The target is a bacterial WYL domain-containing protein.

Target sequence: MAVNVQMLVTDQLDLGQIRAAIRNRVKLRLVYSDQAGEASERIIWPIGVVYFEAVRLVVGWCELRQDFRHFRTDRIQQVTFLSEVYAAQTCDLLRAWREAEARKNACQVIRSVALEQEVLL

Starting binder sequence: HLSEDIRVEVEGSPGNMMIVRFYDKDGNLVEEIFLLRMGGQKFKVPPETTLKEFIKRFEKFIEKLKKKDPKKYEKYKLNLEDFLEHLKELQ

This is the structural model for those sequences.
């Protein structure tokens, strides 16, 4: 029996439920608006959250695009928590995502190993 | 329930990115959190810090930001508060 949990984003998205889905490898169906305002539906395998500037991004493997994508939480209109889990381990997907991101930023890949843990937010 | 002391490592970069990695007592990576470009505020932790100490320092950082720059606090409030909630879920 497939039991789906649906969240309408009428206020702010409950990121606690998203983080739980990441921990449990739960597939999500998103209704997501692109920059032009066009909404479309996709299934993603959520693997992480990025706190970027004043927005939050959900990182996931997008089944439609067959690639990792970053989804702004303020553009998610609807989330359905599917009963299906993705088989790949989250740590392996995170590693693959980080490698892909590093390749995109090769000219900035040289980061000092922090001998002191001072970080700019 | 995670171990009593989650060990925290922080990787920073000149692009205002912070990667925070959390390890259990056996050295297994249990969580990775990414923060990027949140207004250039400096946040310091000692080397080899624990999750408990990290949360304590981050709470103080938020309180200092509220007092010193309330407009910036309001701009990043949701991220700061949700990151703090995320950290507390790991305890």
């Amino acid at each position: 029996m497939a039991v789906n949990v649906q969240m309408l984003v009428t206020d702010q998205l409950d990121l606690g439920q998203i983080r739980a889905a990441i921990r449990n490898r739960v597939k999500l169906r998103l209704v997501y608006s692109d920059q032009a305002g066009e909404a479309s539906e996709r299934i993603i395998w959520p693997i992480g959250v990025v706190y970027f500037e004043a927005v939050r991004l959900v990182v996931g493997w997008c089944e439609l695009r067959q690639d990792f994508r970053h989804f702004r939480t303020d553009r998610i209109q609807q989330v359905t928590f599917l009963s299906e889990v993705y088989a790949a381990q989250t740590c392996d997907l995170l590693r693959a995502w980080r490698e892909a991101e590093a390749r995109k930023n090769a000219c900035q890949v040289i980061r000092s190993v922090a001998l002191e843990q001072e970080v700019l937010l | 329930h995670l171990s009593e002391d989650i060990r925290v490592e922080v990787e920073g970069s000149p692009g205002n990115m912070m990667i925070v990695r959390f390890y259990d007592k056996d050295g297994n990576l249990v969580e990775e959190i990414f923060l990027l470009r949140m207004g250039g505020q400096k946040f310091k932790v000692p080397p080899e810090t624990t999750l408990k100490e990290f949360i304590k320092r981050f709470e103080k950082f938020i309180e200092k930001l509220k007092k010193k720059d309330p407009k910036k606090y309001e701009k990043y409030k949701l991220n700061l508060e949700d990151f703090l909630e995320h950290l507390k879920e790991l305890q």

All structures described here are computed, and so is every verdict on whether a mutation strengthens, weakens or maintains binding.

The first variant, E85Q, leaves predicted affinity essentially unchanged. In the parent, Glu85 on the binder's second helix forms a salt bridge with target Arg19. Glutamine is similar in size but uncharged, and only grazes the arginine. The salt bridge appears dispensable, perhaps because binder Asp82 and Glu89 also pair with Arg19. The parent is retained.

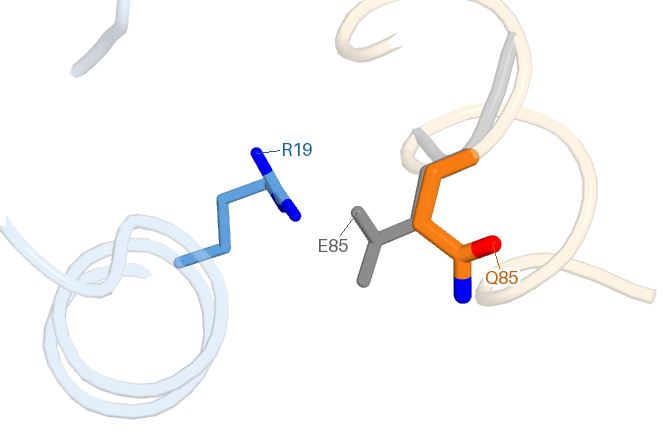
E85Q beside target Arg19, with the old side chain in gray, the new one in orange and target residues in blue. Dashes in these pictures mark polar contacts in a single prediction; the text follows the consensus of the predictions, so the two can differ.

With N16F/P47L, predicted affinity again holds steady. Both positions lie in binder loops facing the target's C-terminal tail. Phe16 gives up most of the contact that asparagine makes with target Leu120, while Leu47 rests more fully against target Gln117 than proline does. Binder Val10 also loses its backbone hydrogen bond to Gln117. Gains and losses may cancel, and neither mutation is kept.

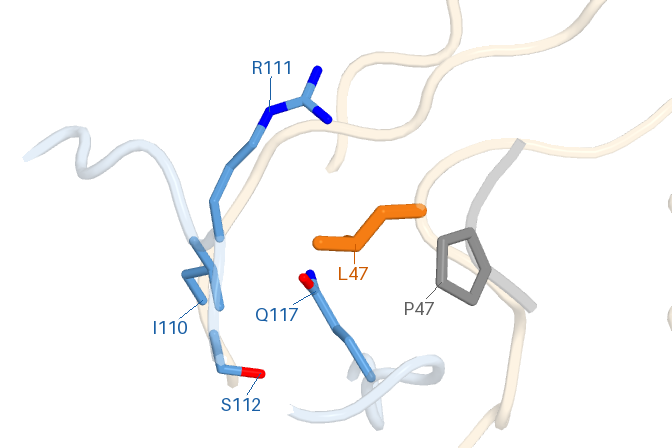
P47L with target Ile110, Arg111, Ser112 and Gln117, the old binder superimposed on the new pose.

K44S makes no appreciable difference to predicted affinity. Lys44, in a binder loop, lies against target Glu118. Serine preserves that contact and adds a hydrogen bond to target Glu116, but binder Val10 and Val45 lose their backbone hydrogen bonds to target Gln117. The variant seems to trade one grip on the tail for another, and the parent stands.

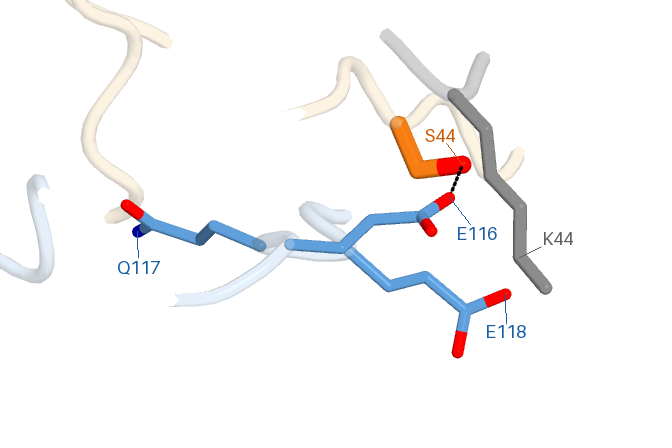
K44S with target Glu116, Gln117 and Glu118.

Predicted affinity is also about the same for R21Y. Arg21, on the binder's second strand, sits near the like charge of target Arg98, and tyrosine replaces this pairing with a hydrogen bond. Elsewhere, however, binder Asp82 switches its salt bridge from target Arg19 to Arg56 and loses its hydrogen bond to target Tyr51, which may offset any local benefit. Arg21 stays.

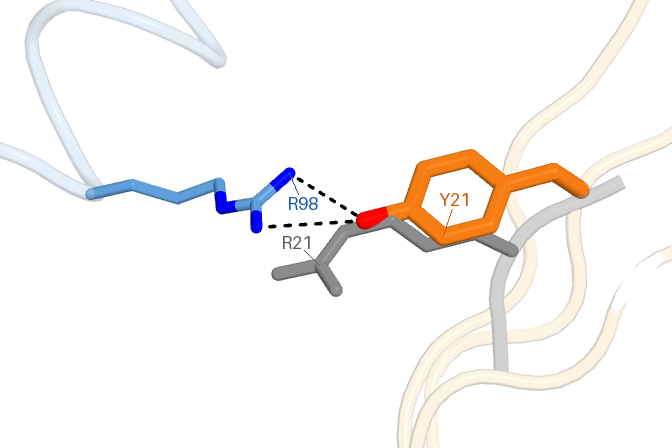
R21Y beside target Arg98.

F34T increases predicted affinity. Position 34 is on the binder's third strand, which pairs through its backbone with the target strand bearing Tyr51. Phenylalanine leans against target Val50, Trp97 and Arg98. Threonine gives up the Trp97 contact but keeps Val50 and the backbone pairing, and it hydrogen-bonds to Arg98. Binder Ile19 now meets Arg98, and binder Glu31 forms a salt bridge with target Arg19. A small, β-branched residue suits a strand and probably lets its neighbors settle closer. This variant becomes the parent.

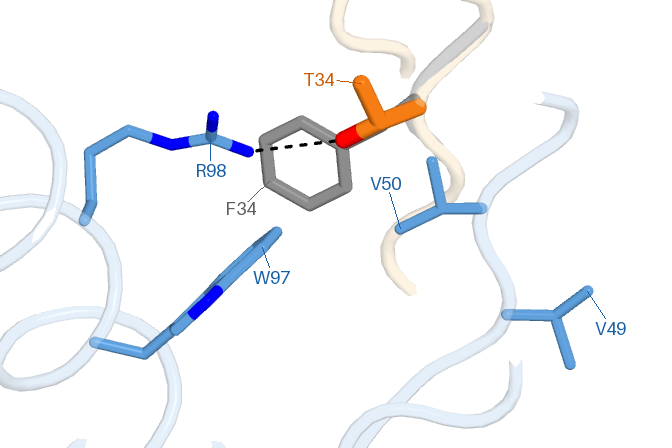
F34T with target Val49, Val50, Trp97 and Arg98.

For N16S/E32A, predicted affinity decreases. Serine in the binder loop loses the contacts of Asn16 with target Leu120 and Leu121. On the third strand, Ala32 still touches target Leu94 but cannot replace the salt bridge from Glu32 to target Arg98. The binder also moves on the target. Either loss could contribute, and both mutations are discarded.

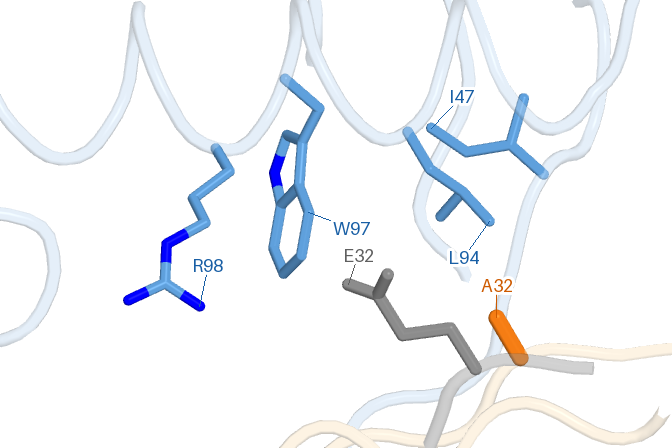
E32A with target Ile47, Leu94, Trp97 and Arg98.

G39E/Y76F causes a large decrease in predicted affinity. In the parent, the loop residue Gly39 makes a backbone hydrogen bond with target Leu121, and Tyr76 on the second helix rests against target Glu53. The variant cannot be placed reliably on the target, so its contacts offer no explanation. The loop may need glycine's flexibility, or the tyrosine hydroxyl may matter, but the two effects cannot be separated. The parent is unchanged.

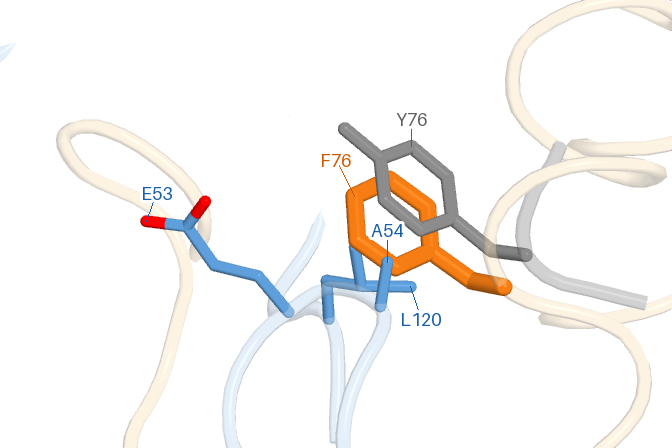
Y76F with target Glu53, Ala54 and Leu120.

Predicted affinity increases with F58W. Phe58, on the binder's first helix, only just reaches Leu121, the target's last residue. The larger indole ring makes firm contact with that leucine, and binder Arg37 regains a salt bridge with target Glu53. Better burial of a hydrophobic side chain is a plausible cause, and Trp58 is carried forward.

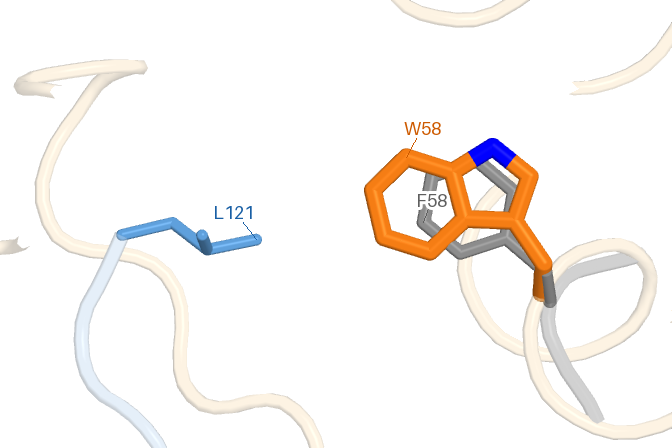
F58W beside target Leu121.

L29F/H86Q increases predicted affinity as well. In the loop before the binder's third strand, Leu29 only brushes target Cys91 and Leu94, whereas phenylalanine lies against both. On the second helix, Gln86 retains the histidine's contact and hydrogen bond with target Arg19 and adds a hydrogen bond involving the backbone. Binder Glu31 also gains a salt bridge with target Arg23. Either the fuller hydrophobic packing or the added polar contacts could be responsible, and both mutations enter the parent.

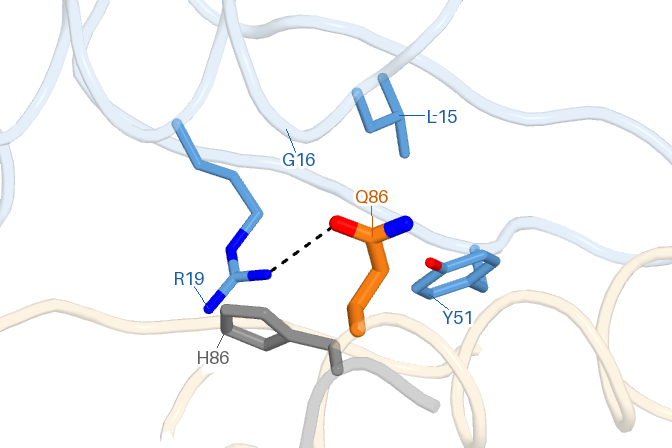
H86Q with target Leu15, Gly16, Arg19 and Tyr51.

S13M/I19E decreases predicted affinity. Met13, in a binder loop, reaches target Val109 better than serine does. On the second strand, however, Glu19 largely loses the contact that isoleucine makes with target Arg98, and it forms no salt bridge despite the opposite charges. The hydrogen bond from binder Thr34 to Arg98 disappears too. Disruption around this arginine is a likely cause, although neither mutation is tested alone. Both are dropped.

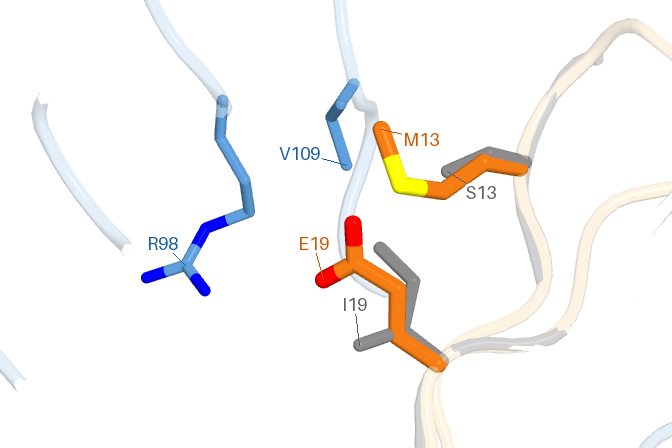
I19E and S13M with target Arg98 and Val109.

L36I has little effect on predicted affinity. Leu36, on the binder's third strand, makes backbone hydrogen bonds with target Tyr51 and Glu53 and rests against target Phe52. Isoleucine keeps all of these and also reaches target Val50, while binder Met17, Met38 and Lys42 lose contacts with the tail. Either aliphatic side chain seems to fit, and the parent remains as it is.

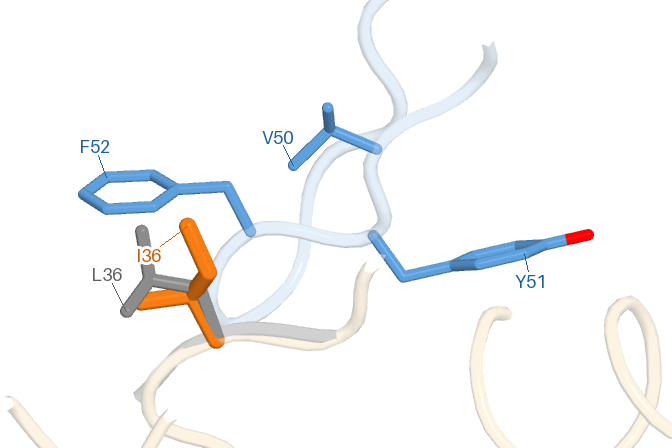
L36I with target Val50, Tyr51 and Phe52.

M18L likewise preserves predicted affinity. Methionine and leucine at this position on the binder's second strand both contact target Val119 and Leu121. A similarly sized hydrophobic residue apparently does the same job, and the mutation is not adopted.

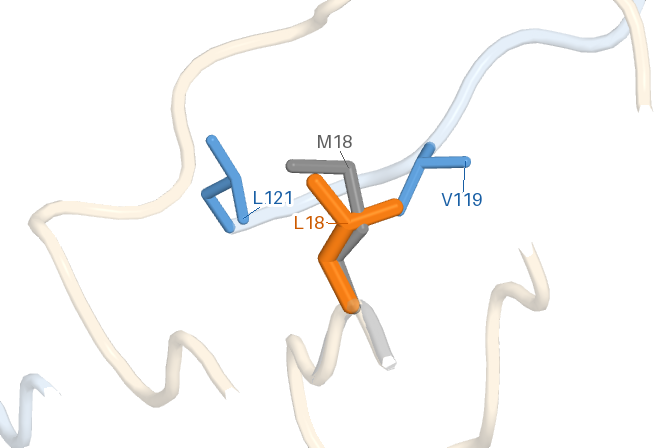
M18L with target Val119 and Leu121.

Predicted affinity decreases sharply for E32W/K44R. Trp32 spreads across target Ile47, Gly48, Val50, Leu94 and Trp97 and hydrogen-bonds to the Ile47 backbone, but the glutamate's salt bridge to target Arg98 is gone. Arg44 makes no lasting contact, where lysine lightly touches the tail. The binder is displaced, possibly to accommodate the bulky ring, though K44R may share the blame. A broader local contact need not improve the whole interface, and the parent is retained.

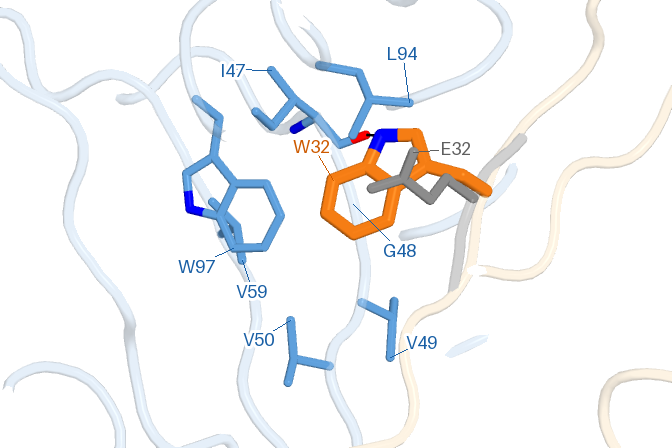
E32W with target Ile47, Gly48, Val49, Val50, Val59, Leu94 and Trp97.

E31Q/G40Y also decreases predicted affinity. Glu31, on the binder's third strand, forms salt bridges with target Arg19 and Arg23, which neutral glutamine only skims. In the loop, Tyr40 loses the glycine's backbone hydrogen bond to target Leu121, and the binder changes position. Lost charge pairing and a less flexible loop are both reasonable explanations. Neither mutation is kept.

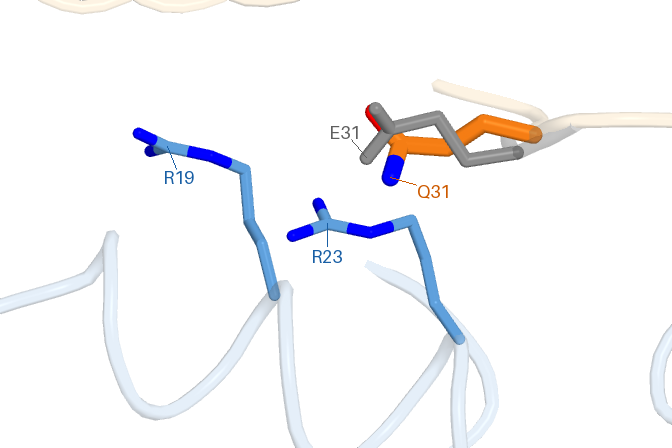
E31Q with target Arg19 and Arg23.

With E32D/V45L, predicted affinity decreases. The shorter Asp32 keeps both the contact with target Leu94 and the salt bridge to target Arg98. Leu45, in a binder loop, loses the valine's backbone hydrogen bond to target Gln117, and the binder again sits differently. Keeping the charge at position 32 is thus not enough to protect this variant, though either mutation could be the cause. The parent stands.

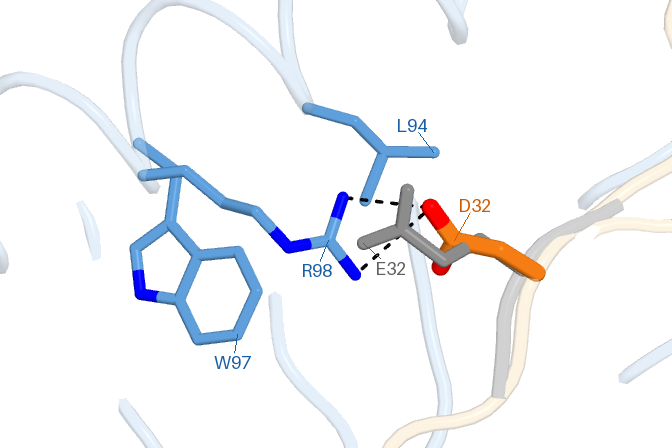
E32D with target Leu94, Trp97 and Arg98.

M17K/L36I increases predicted affinity. Ile36 again adds contact with target Val50 while preserving the strand pairing. On the binder's second strand, Lys17 loses the methionine's backbone hydrogen bond to target Leu120 and lies near the like charge of target Arg98. Other tail contacts are lost, while binder Met38 gains contact with target Tyr51, and binder Tyr76 with target Ala54. Because L36I alone is neutral in the same parent, the gain seems to require Lys17, by itself or together with Ile36, but the contacts do not explain why. Both mutations are kept.

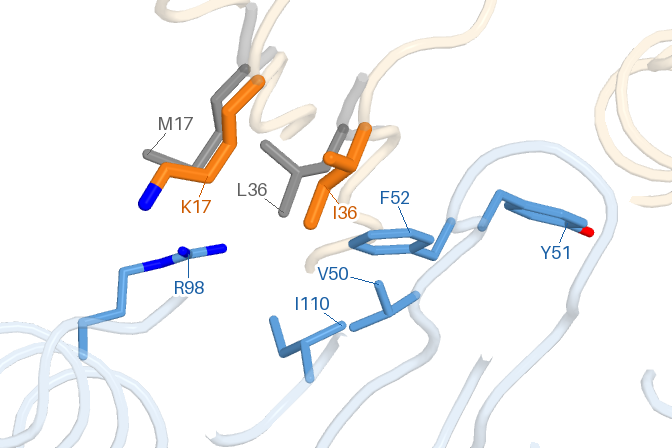
L36I and M17K with target Val50, Tyr51, Phe52, Arg98 and Ile110, the old binder superimposed on the new pose.

This last variant is the best overall. It carries M17K/L29F/F34T/L36I/F58W/H86Q, its interface is modelled with confidence, and its predicted affinity is far higher than that of the starting binder.

Final binder sequence: HLSEDIRVEVEGSPGNKMIVRFYDKDGNFVEEITLIRMGGQKFKVPPETTLKEFIKRWEKFIEKLKKKDPKKYEKYKLNLEDFLEQLKELQ

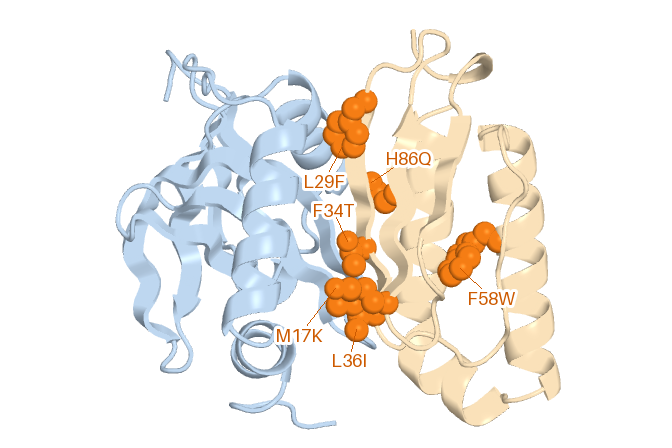
The final complex, with the target in pale blue, the binder in pale orange and side chains that differ from the start as orange spheres.

The predictions favor a binder that pairs a strand with the target's Val49 to Glu53 segment. On that strand, they favor a small polar threonine at position 34, able to hydrogen-bond to target Arg98, and an aliphatic residue at 36 against target Phe52. Binder Ile33, Leu35, Met38 and Phe83 supply nonpolar surface around target Tyr51, while Asn79 and Asp82 supply hydrogen bonds in the same region.

Beside the strand, the favored design pairs binder Glu31 with target Arg19 and Arg23, and binder Glu32 with target Arg98, which also rests against binder Ile19. An aromatic residue at 29 for target Cys91 and Leu94 and a glutamine at 86 for target Arg19 are favored as a pair. Contacts with the target's tail seem less essential: Trp58 improves predicted affinity when it meets Leu121, yet the final model has no steady contact with the tail.

The changes to avoid, each seen only alongside another mutation, are replacing binder Glu31 or Glu32, putting a charge at binder position 19, and placing large side chains at binder Gly39 or Gly40.